# Mutations in a minibinder directed at FlgN

The target was the flagellar protein FlgN from Alicyclobacillus, possibly a single domain of it. Its site was a long, mostly helical surface on which hydrophobic patches lay among charged and polar residues.

Target sequence: MPELSARLLDVLKETLECEERICCLMEQHKKLLIAGREVTAESILDEIQQLCSSVSASESRRETVVREIAEVEGLDPTELTANKLLELPSLLSIREELASVTTRLRQVVKGIVQLRDEIEALALHAKAYSDFVLSVLQQNAQTKPYGSVTLPYSRFISVRT

Starting binder sequence: KKKKKKKKKKRRKRRAARKKKLKKFLKEYEKVINWLKKRLKELEKFKDDDDEDDDVKEQEKILKQLLKVFQIHQPIPKHVYLLLILFDDEDFD

The two are predicted to dock like this:
């Protein structure tokens, strides 16, 4: 059990570190989108992609450790949520650290979800802008010579309803 | 024992609902990605080596960036779903 408890804490800390970096990068990306500097975001997006792969790997390792803990405890692995793990007497030695890591991880993941929604909303405004510009380009190919069309001058407008 | 059985049933129902929501999210990402790919193809109709419009070039940059955003974000719902199993949190969605 001491080996399993150390492995559990290590993998959760690895996941937390990756998720914190993802969150930081998503904040930087959002700022670039608002400032209209989206083309400079490629290295940010590449790093997010690499971190997502790292999170996938650490989550697989966490699943394995939790399954091994369940086997030792004689429990169903699907019952070993963070709250249940915090209740196990065999994990008492890491309980404070485990609570801290899981509390922080919950907070960071909620932030990532919110940032994802905000970034995607900004991106969808640019989609509507692009649809408008494409419709104007298509209309100009088919319309009267003096009926010029004014193209919009902002592609990233924050809209709140 | 009755309490444990009721808690297990509630957990199973919640996880099934979250898995269904994840599948719906992933389908929506596929639709947006495919739409963006189609728009990039349509934009090719307006490209010319010597007469390429600055507005066409700008639209191509915007659409390519949007495509990359959604492609990079597509794995996020999956790893969030895995963490939701760990947290068993009704309010996270």
């Amino acid at each position: 059990m001491p080996e399993l408890s150390a492995r559990l804490l290590d993998v959760l800390k690895e996941t937390l570190e990756c998720e914190e970096r993802i969150c930081c990068l998503m904040e930087q990306h959002k700022k670039l989108l608002i400032a209209g500097r989206e083309v400079t975001a490629e290295s940010i997006l590449d790093e997010i992609q690499q971190l997502c792969s790292s999170v996938s790997a650490s989550e697989s390792r966490r699943e394995t450790v939790v399954r091994e803990i369940a086997e030792v405890e004689g429990l169903d692995p699907t019952e070993l949520t963070a709250n249940k793990l915090l209740e196990l007497p065999s994990l008492l030695s890491i309980r404070e650290e485990l609570a801290s890591v899981t509390t922080r991880l919950r907070q960071v993941v909620k932030g990532i979800v919110q940032l994802r929604d905000e970034i995607e909303a900004l991106a969808l405004h640019a989609k509507a802008y692009s649809d408008f510009v494409l419709s104007v380009l298509q209309q100009n190919a088919q319309t009267k010579p003096y009926g010029s069309v004014t193209l919009p001058y902002s592609r990233f407008i924050s809209v709140r309803t | 024992k009755k309490k444990k059985k009721k808690k297990k049933k509630k957990r199973r129902k919640r996880r099934a609902a979250r898995k269904k929501k994840l599948k719906k999210f992933l389908k929506e990402y596929e639709k947006v990605i495919n739409w963006l790919k189609k728009r990039l193809k349509e934009l090719e109709k307006f490209k010319d080596d010597d007469d390429e419009d600055d507005d066409v070039k700008e639209q191509e940059k915007i659409l390519k960036q949007l495509l990359k955003v959604f492609q990079i974000h597509q794995p996020i719902p999956k790893h969030v779903y895995l963490l939701l199993i760990l947290f068993d949190d009704e309010d996270f969605d």

The 93-residue binder met this surface with two helices and a terminal loop. Each candidate carried one binder mutation and was compared with the reference, the best design up to that point. All structures and effects described here were predicted by computation, and none was checked by experiment.

## 1. V80N

Binder V80, in the second helix, rested against target V109 and V113. Predicted affinity was essentially unchanged with asparagine, and the starting design remained the reference. N80 kept only the contact with target V109, which suggested that this spot tolerated a small polar side chain.

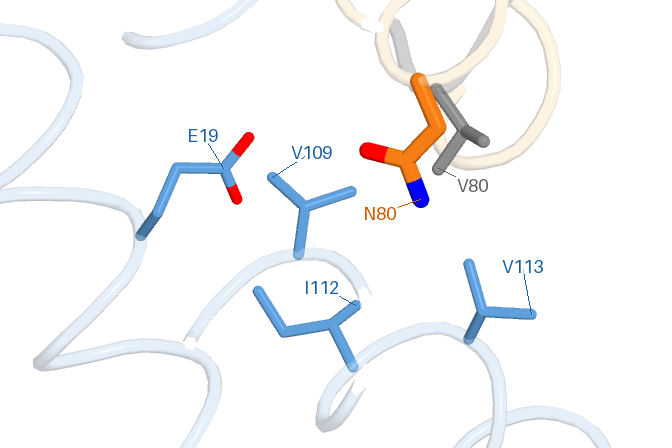
V80N beside target E19, V109, I112 and V113, with the old side chain in gray, the new one in orange and target residues in blue. These views use one predicted model apiece and draw its polar contacts as dashes; some don't hold up in repeat predictions, and the text doesn't count them.

## 2. R39H

In the binder's first helix, R39 formed a salt bridge with target D131. Histidine was expected neither to help nor to hurt, and was not retained. H39 lay against target L134 instead, while binder V32 gained contact with target K127. This packing may have offset the loss of the salt bridge and of hydrogen bonds to target E120.

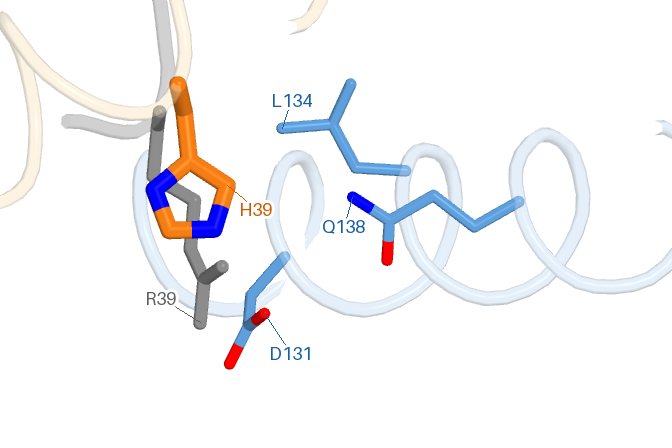
R39H with target D131, L134 and Q138.

## 3. F46L

Binder F46, further along the first helix, covered target L137 and Q138. The leucine candidate was expected to bind about as well, so the reference stood. The smaller L46 only grazed those residues and target A141, implying that close aromatic packing was not essential here.

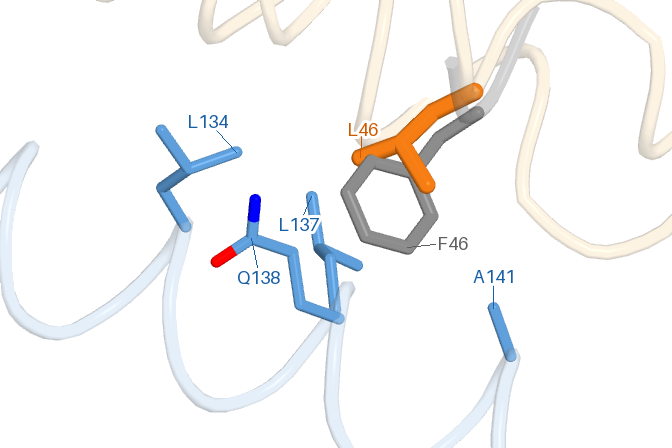
F46L near target L134, L137, Q138 and A141.

## 4. I76R

I76, in the binder's second helix, made a hydrophobic contact with target M26. Arginine brought a predicted loss and was discarded. R76 formed a salt bridge with target E19 and touched C52, but it left M26, and binder Y29 lost its hold on target E120. The new ion pair probably did not repay the cost of placing a charge in a nonpolar patch.

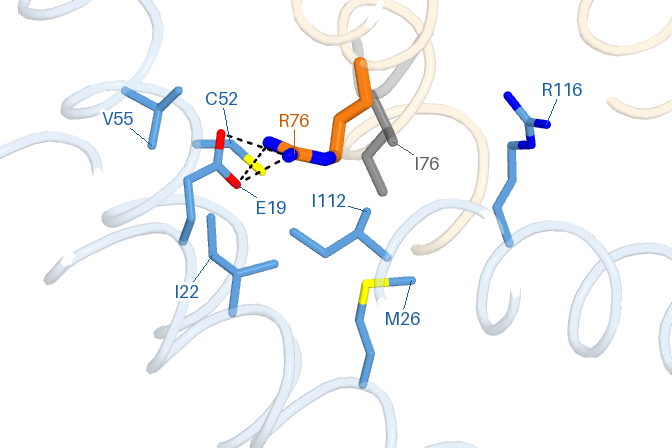
I76R among target E19, I22, M26 and C52.

## 5. L86K

Near the end of the second helix, binder L86 leaned on target R62 and A82 and shared a backbone hydrogen bond with A82. Predicted affinity was lower with lysine, and leucine stayed. K86 preserved the backbone bond and reached target E59, but its positive charge sat close to target R62, making repulsion a likely cause.

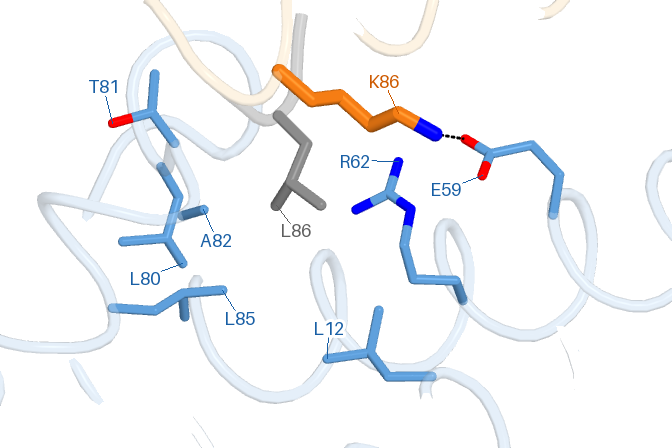
L86K with target L12, E59, R62 and A82.

## 6. L86R

Arginine was next placed at binder position 86, where leucine touched target R62 and A82. This candidate was expected to be a weaker binder and was set aside. R86 also retained the backbone bond while bringing a like charge up to target R62. Together with the lysine result, this pointed to positive charge as the shared problem.

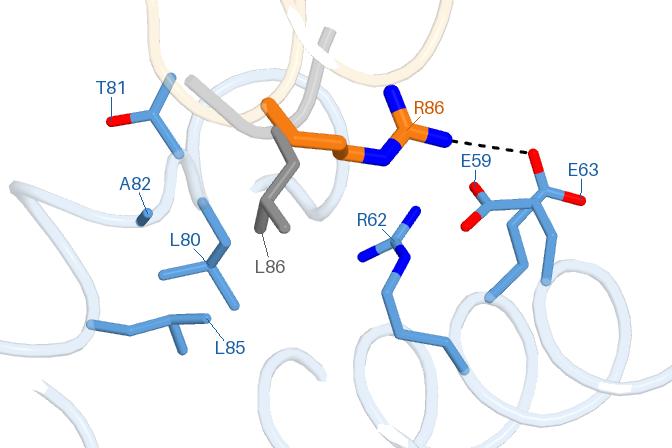
L86R beside target E59, R62, E63 and A82.

## 7. L86F

Phenylalanine then replaced the same binder leucine, which lay against target R62 and A82. The predicted gain was large, and this candidate became the reference. F86 kept those contacts and the backbone bond, and extended to target L12, T81 and L85. The larger, uncharged ring appeared to fill a partly hydrophobic pocket more completely, without repelling R62. Elsewhere, binder R11 gained a salt bridge with target E79.

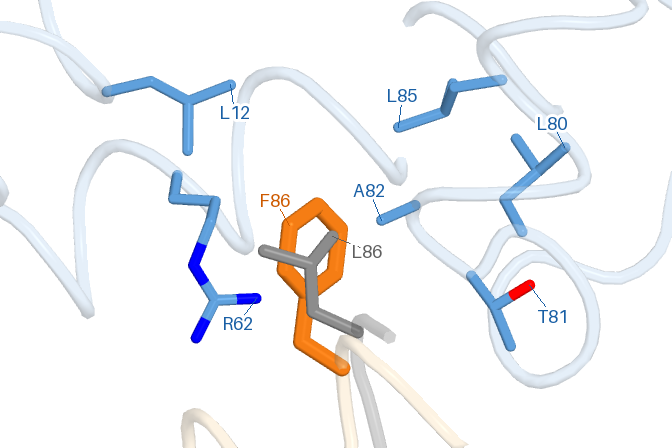
L86F among target L12, R62, T81, A82 and L85.

## 8. Q71H

Binder Q71, in the second helix, had no persistent contact with the target. With histidine there, the modelled interface deteriorated relative to the L86F reference, and the mutation was dropped. H71 likewise found no lasting partner. Binder F70 and L82 lost contact with target E120 and E59, respectively, but nothing at the mutated position explained the result.

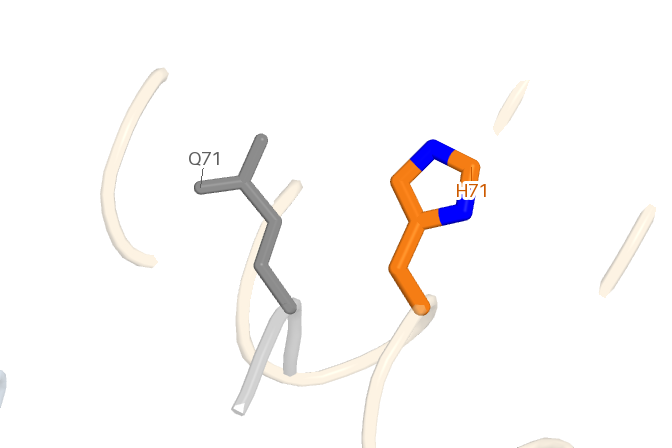
Q71H, with no target residue near enough to be drawn.

## 9. H79D

In the L86F reference, H79 of the binder's second helix touched target V55. Aspartate gave a large predicted loss and was not kept. D79 still met V55, while binder L82 parted from target E59 and binder F86 from target L12. Disturbed packing further along the helix may have contributed, although these modest changes did not account for the size of the loss.

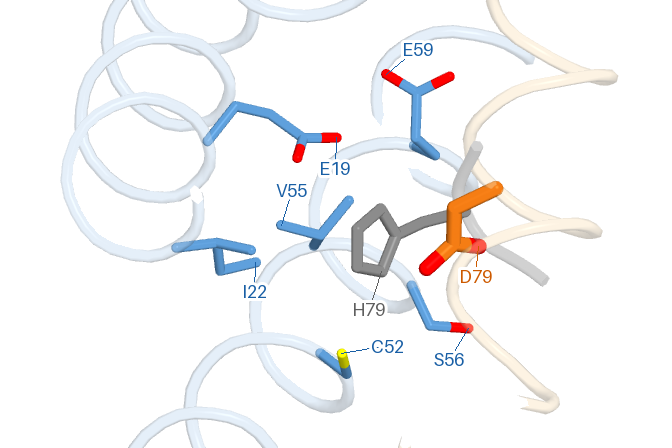
H79D with target E19, C52, V55, S56 and E59.

## 10. F87E

Binder F87, at the end of the second helix, sat against target L105 and R106. Predicted affinity was far lower with glutamate, leaving the reference in place. The binder shifted on the target, and E87 merely brushed target T78 and T81. Neighboring binder F86 lost its contacts with target L12, R62 and T81. A charge in place of a hydrophobic anchor probably unseated this end of the helix.

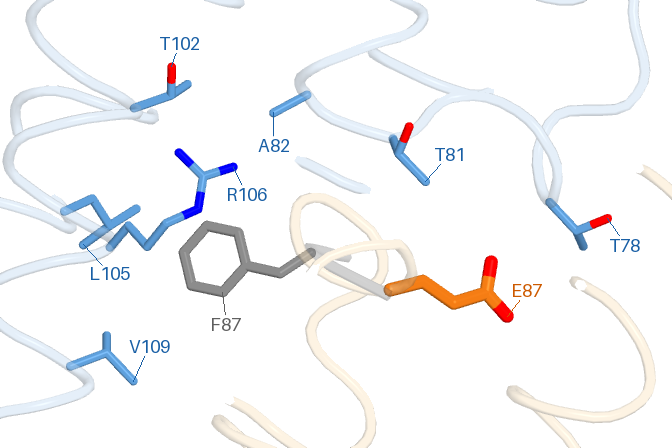
F87E with target T78, T81, L105 and R106.

## 11. V69T

Midway along the second helix, binder V69 contacted target H29. The modelled interface improved with threonine, and L86F/V69T became the reference. T69 maintained the contact and added a hydrogen bond to H29. Threonine closely resembles valine in shape, so its hydroxyl probably supplied a polar partner with little disruption to packing. Binder R39 also gained a hydrogen bond to the backbone of target S130.

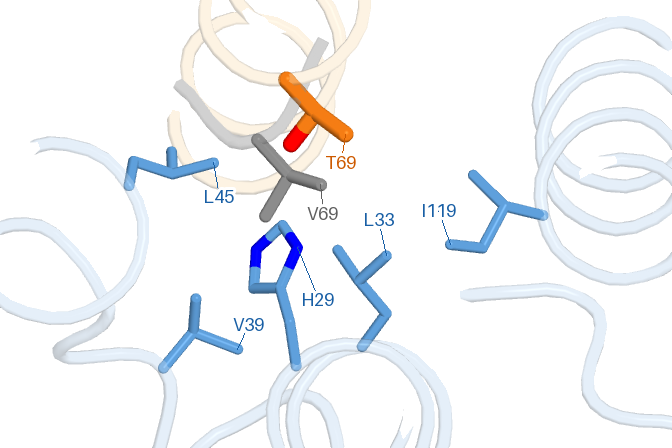
V69T near target H29, L33, V39 and L45.

## 12. H79D

The aspartate mutation was repeated in the L86F/V69T reference, where binder H79 touched target C52, V55 and E59 and hydrogen-bonded to S56. This time predicted affinity hardly moved, and histidine was retained. D79 kept only the V55 contact and lay near the like charge of target E59. The contacts did not explain why this was tolerated. The contrast with candidate 9 suggested that the effect depended on the surrounding design.

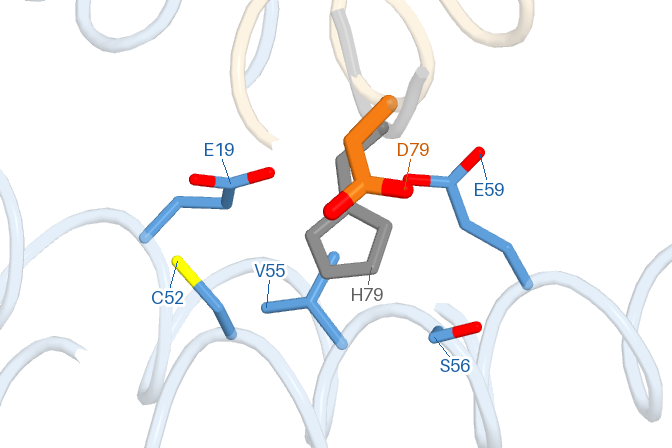
H79D beside target C52, V55, S56 and E59.

## 13. F87L

Leucine was substituted for binder F87, which now lay against target L105, R106 and V109. There was no clear predicted gain or loss, so the reference was unchanged. L87 touched target T102, L105 and R106, and its backbone hydrogen-bonded to R106. Set beside the glutamate result, this suggested that hydrophobic character mattered more here than an aromatic ring.

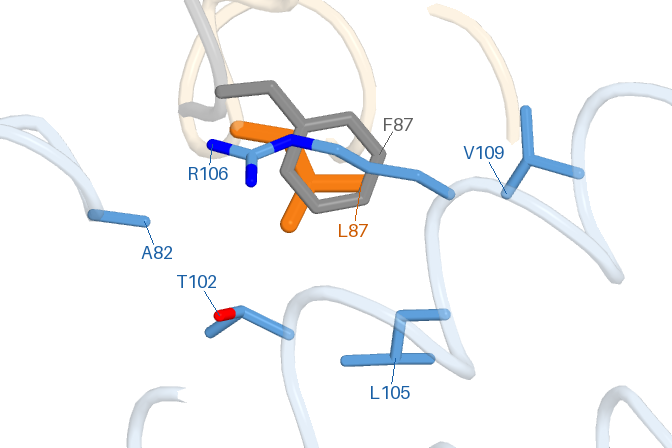
F87L among target T102, L105, R106 and V109.

## 14. Q65L

Binder Q65, in the second helix, rested on V39 in a target loop. Leucine left predicted affinity about level and was not carried forward. L65 instead met target H29, L33 and A41, while binder E58 and I62 lost packing against target R37 and R155, respectively. The gains and losses may have cancelled.

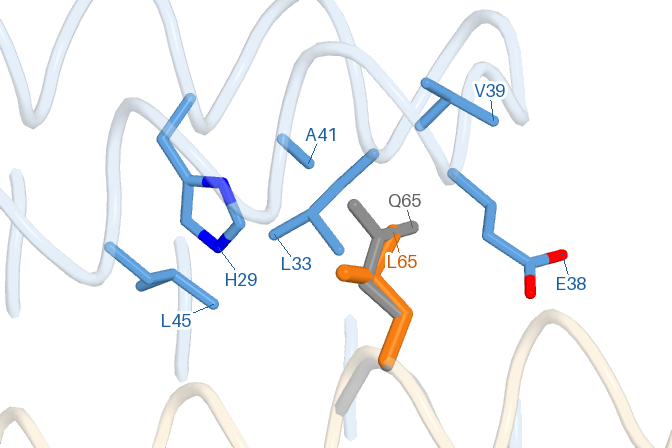
Q65L with target H29, L33, V39 and A41.

## 15. L63Y

L63, in the binder's second helix, made only glancing contact with target S130. Tyrosine was expected to hurt binding and was rejected. Y63 pressed against target S130 and L134 and formed hydrogen bonds with D131, but the binder moved on the target. Binder F25 left target R116, and binder R39 lost its bond to the target S130 backbone. Making room for the bulky ring probably cost more than its local contacts returned.

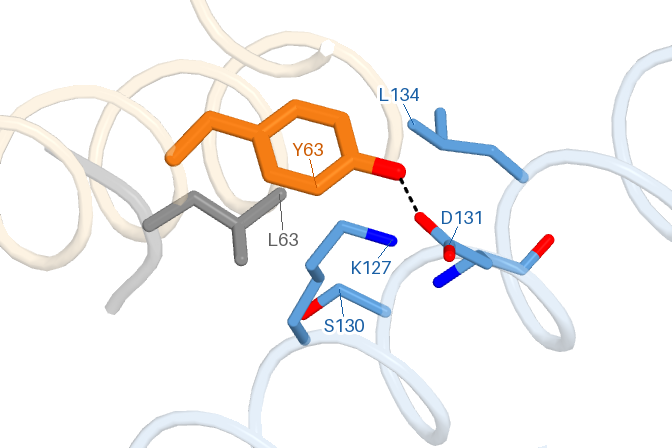
L63Y beside target K127, S130, D131 and L134.

## The final design and the target's preferences

The best design overall was L86F/V69T, which was expected to be a far stronger binder than the starting design. Its interface was predicted with confidence.

Final binder sequence: KKKKKKKKKKRRKRRAARKKKLKKFLKEYEKVINWLKKRLKELEKFKDDDDEDDDVKEQEKILKQLLKTFQIHQPIPKHVYLLLIFFDDEDFD

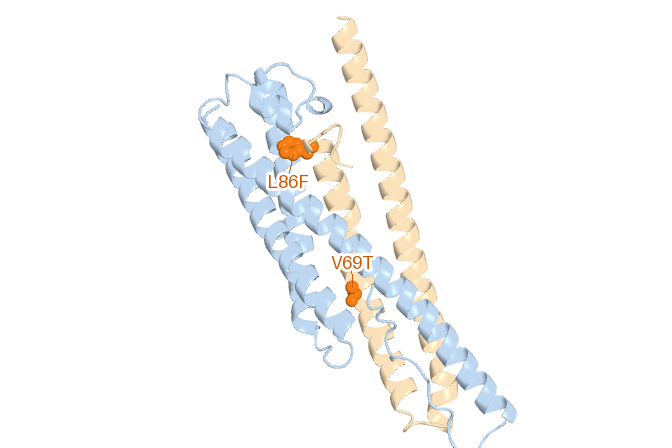
The final complex, with the target in pale blue, the binder in pale orange and the L86F/V69T side chains as orange spheres.

The binder's second helix carried most of the modelled interface, supported by salt bridges from the first helix and terminal loop. Above all, the predictions favored hydrophobic anchors at the end of the second helix: an aromatic ring at binder position 86, between target L12, R62 and L85, and phenylalanine or leucine at 87, against target L105 and R106. They also favored a small hydrogen-bonding side chain at binder position 69, facing target H29, and a nonpolar one at 76, on target M26.

Binder positions 39, 46, 65 and 80 each tolerated the one mutation tried, without benefit. Histidine was the safer choice at 79, as was glutamine at 71, though the reasons were unclear. The predictions argued against positive charge at 76 or 86, negative charge at 87 and a bulky tyrosine at 63. New salt bridges and hydrogen bonds did not guarantee a predicted gain, and appeared most useful when the side chain also fitted the existing packing.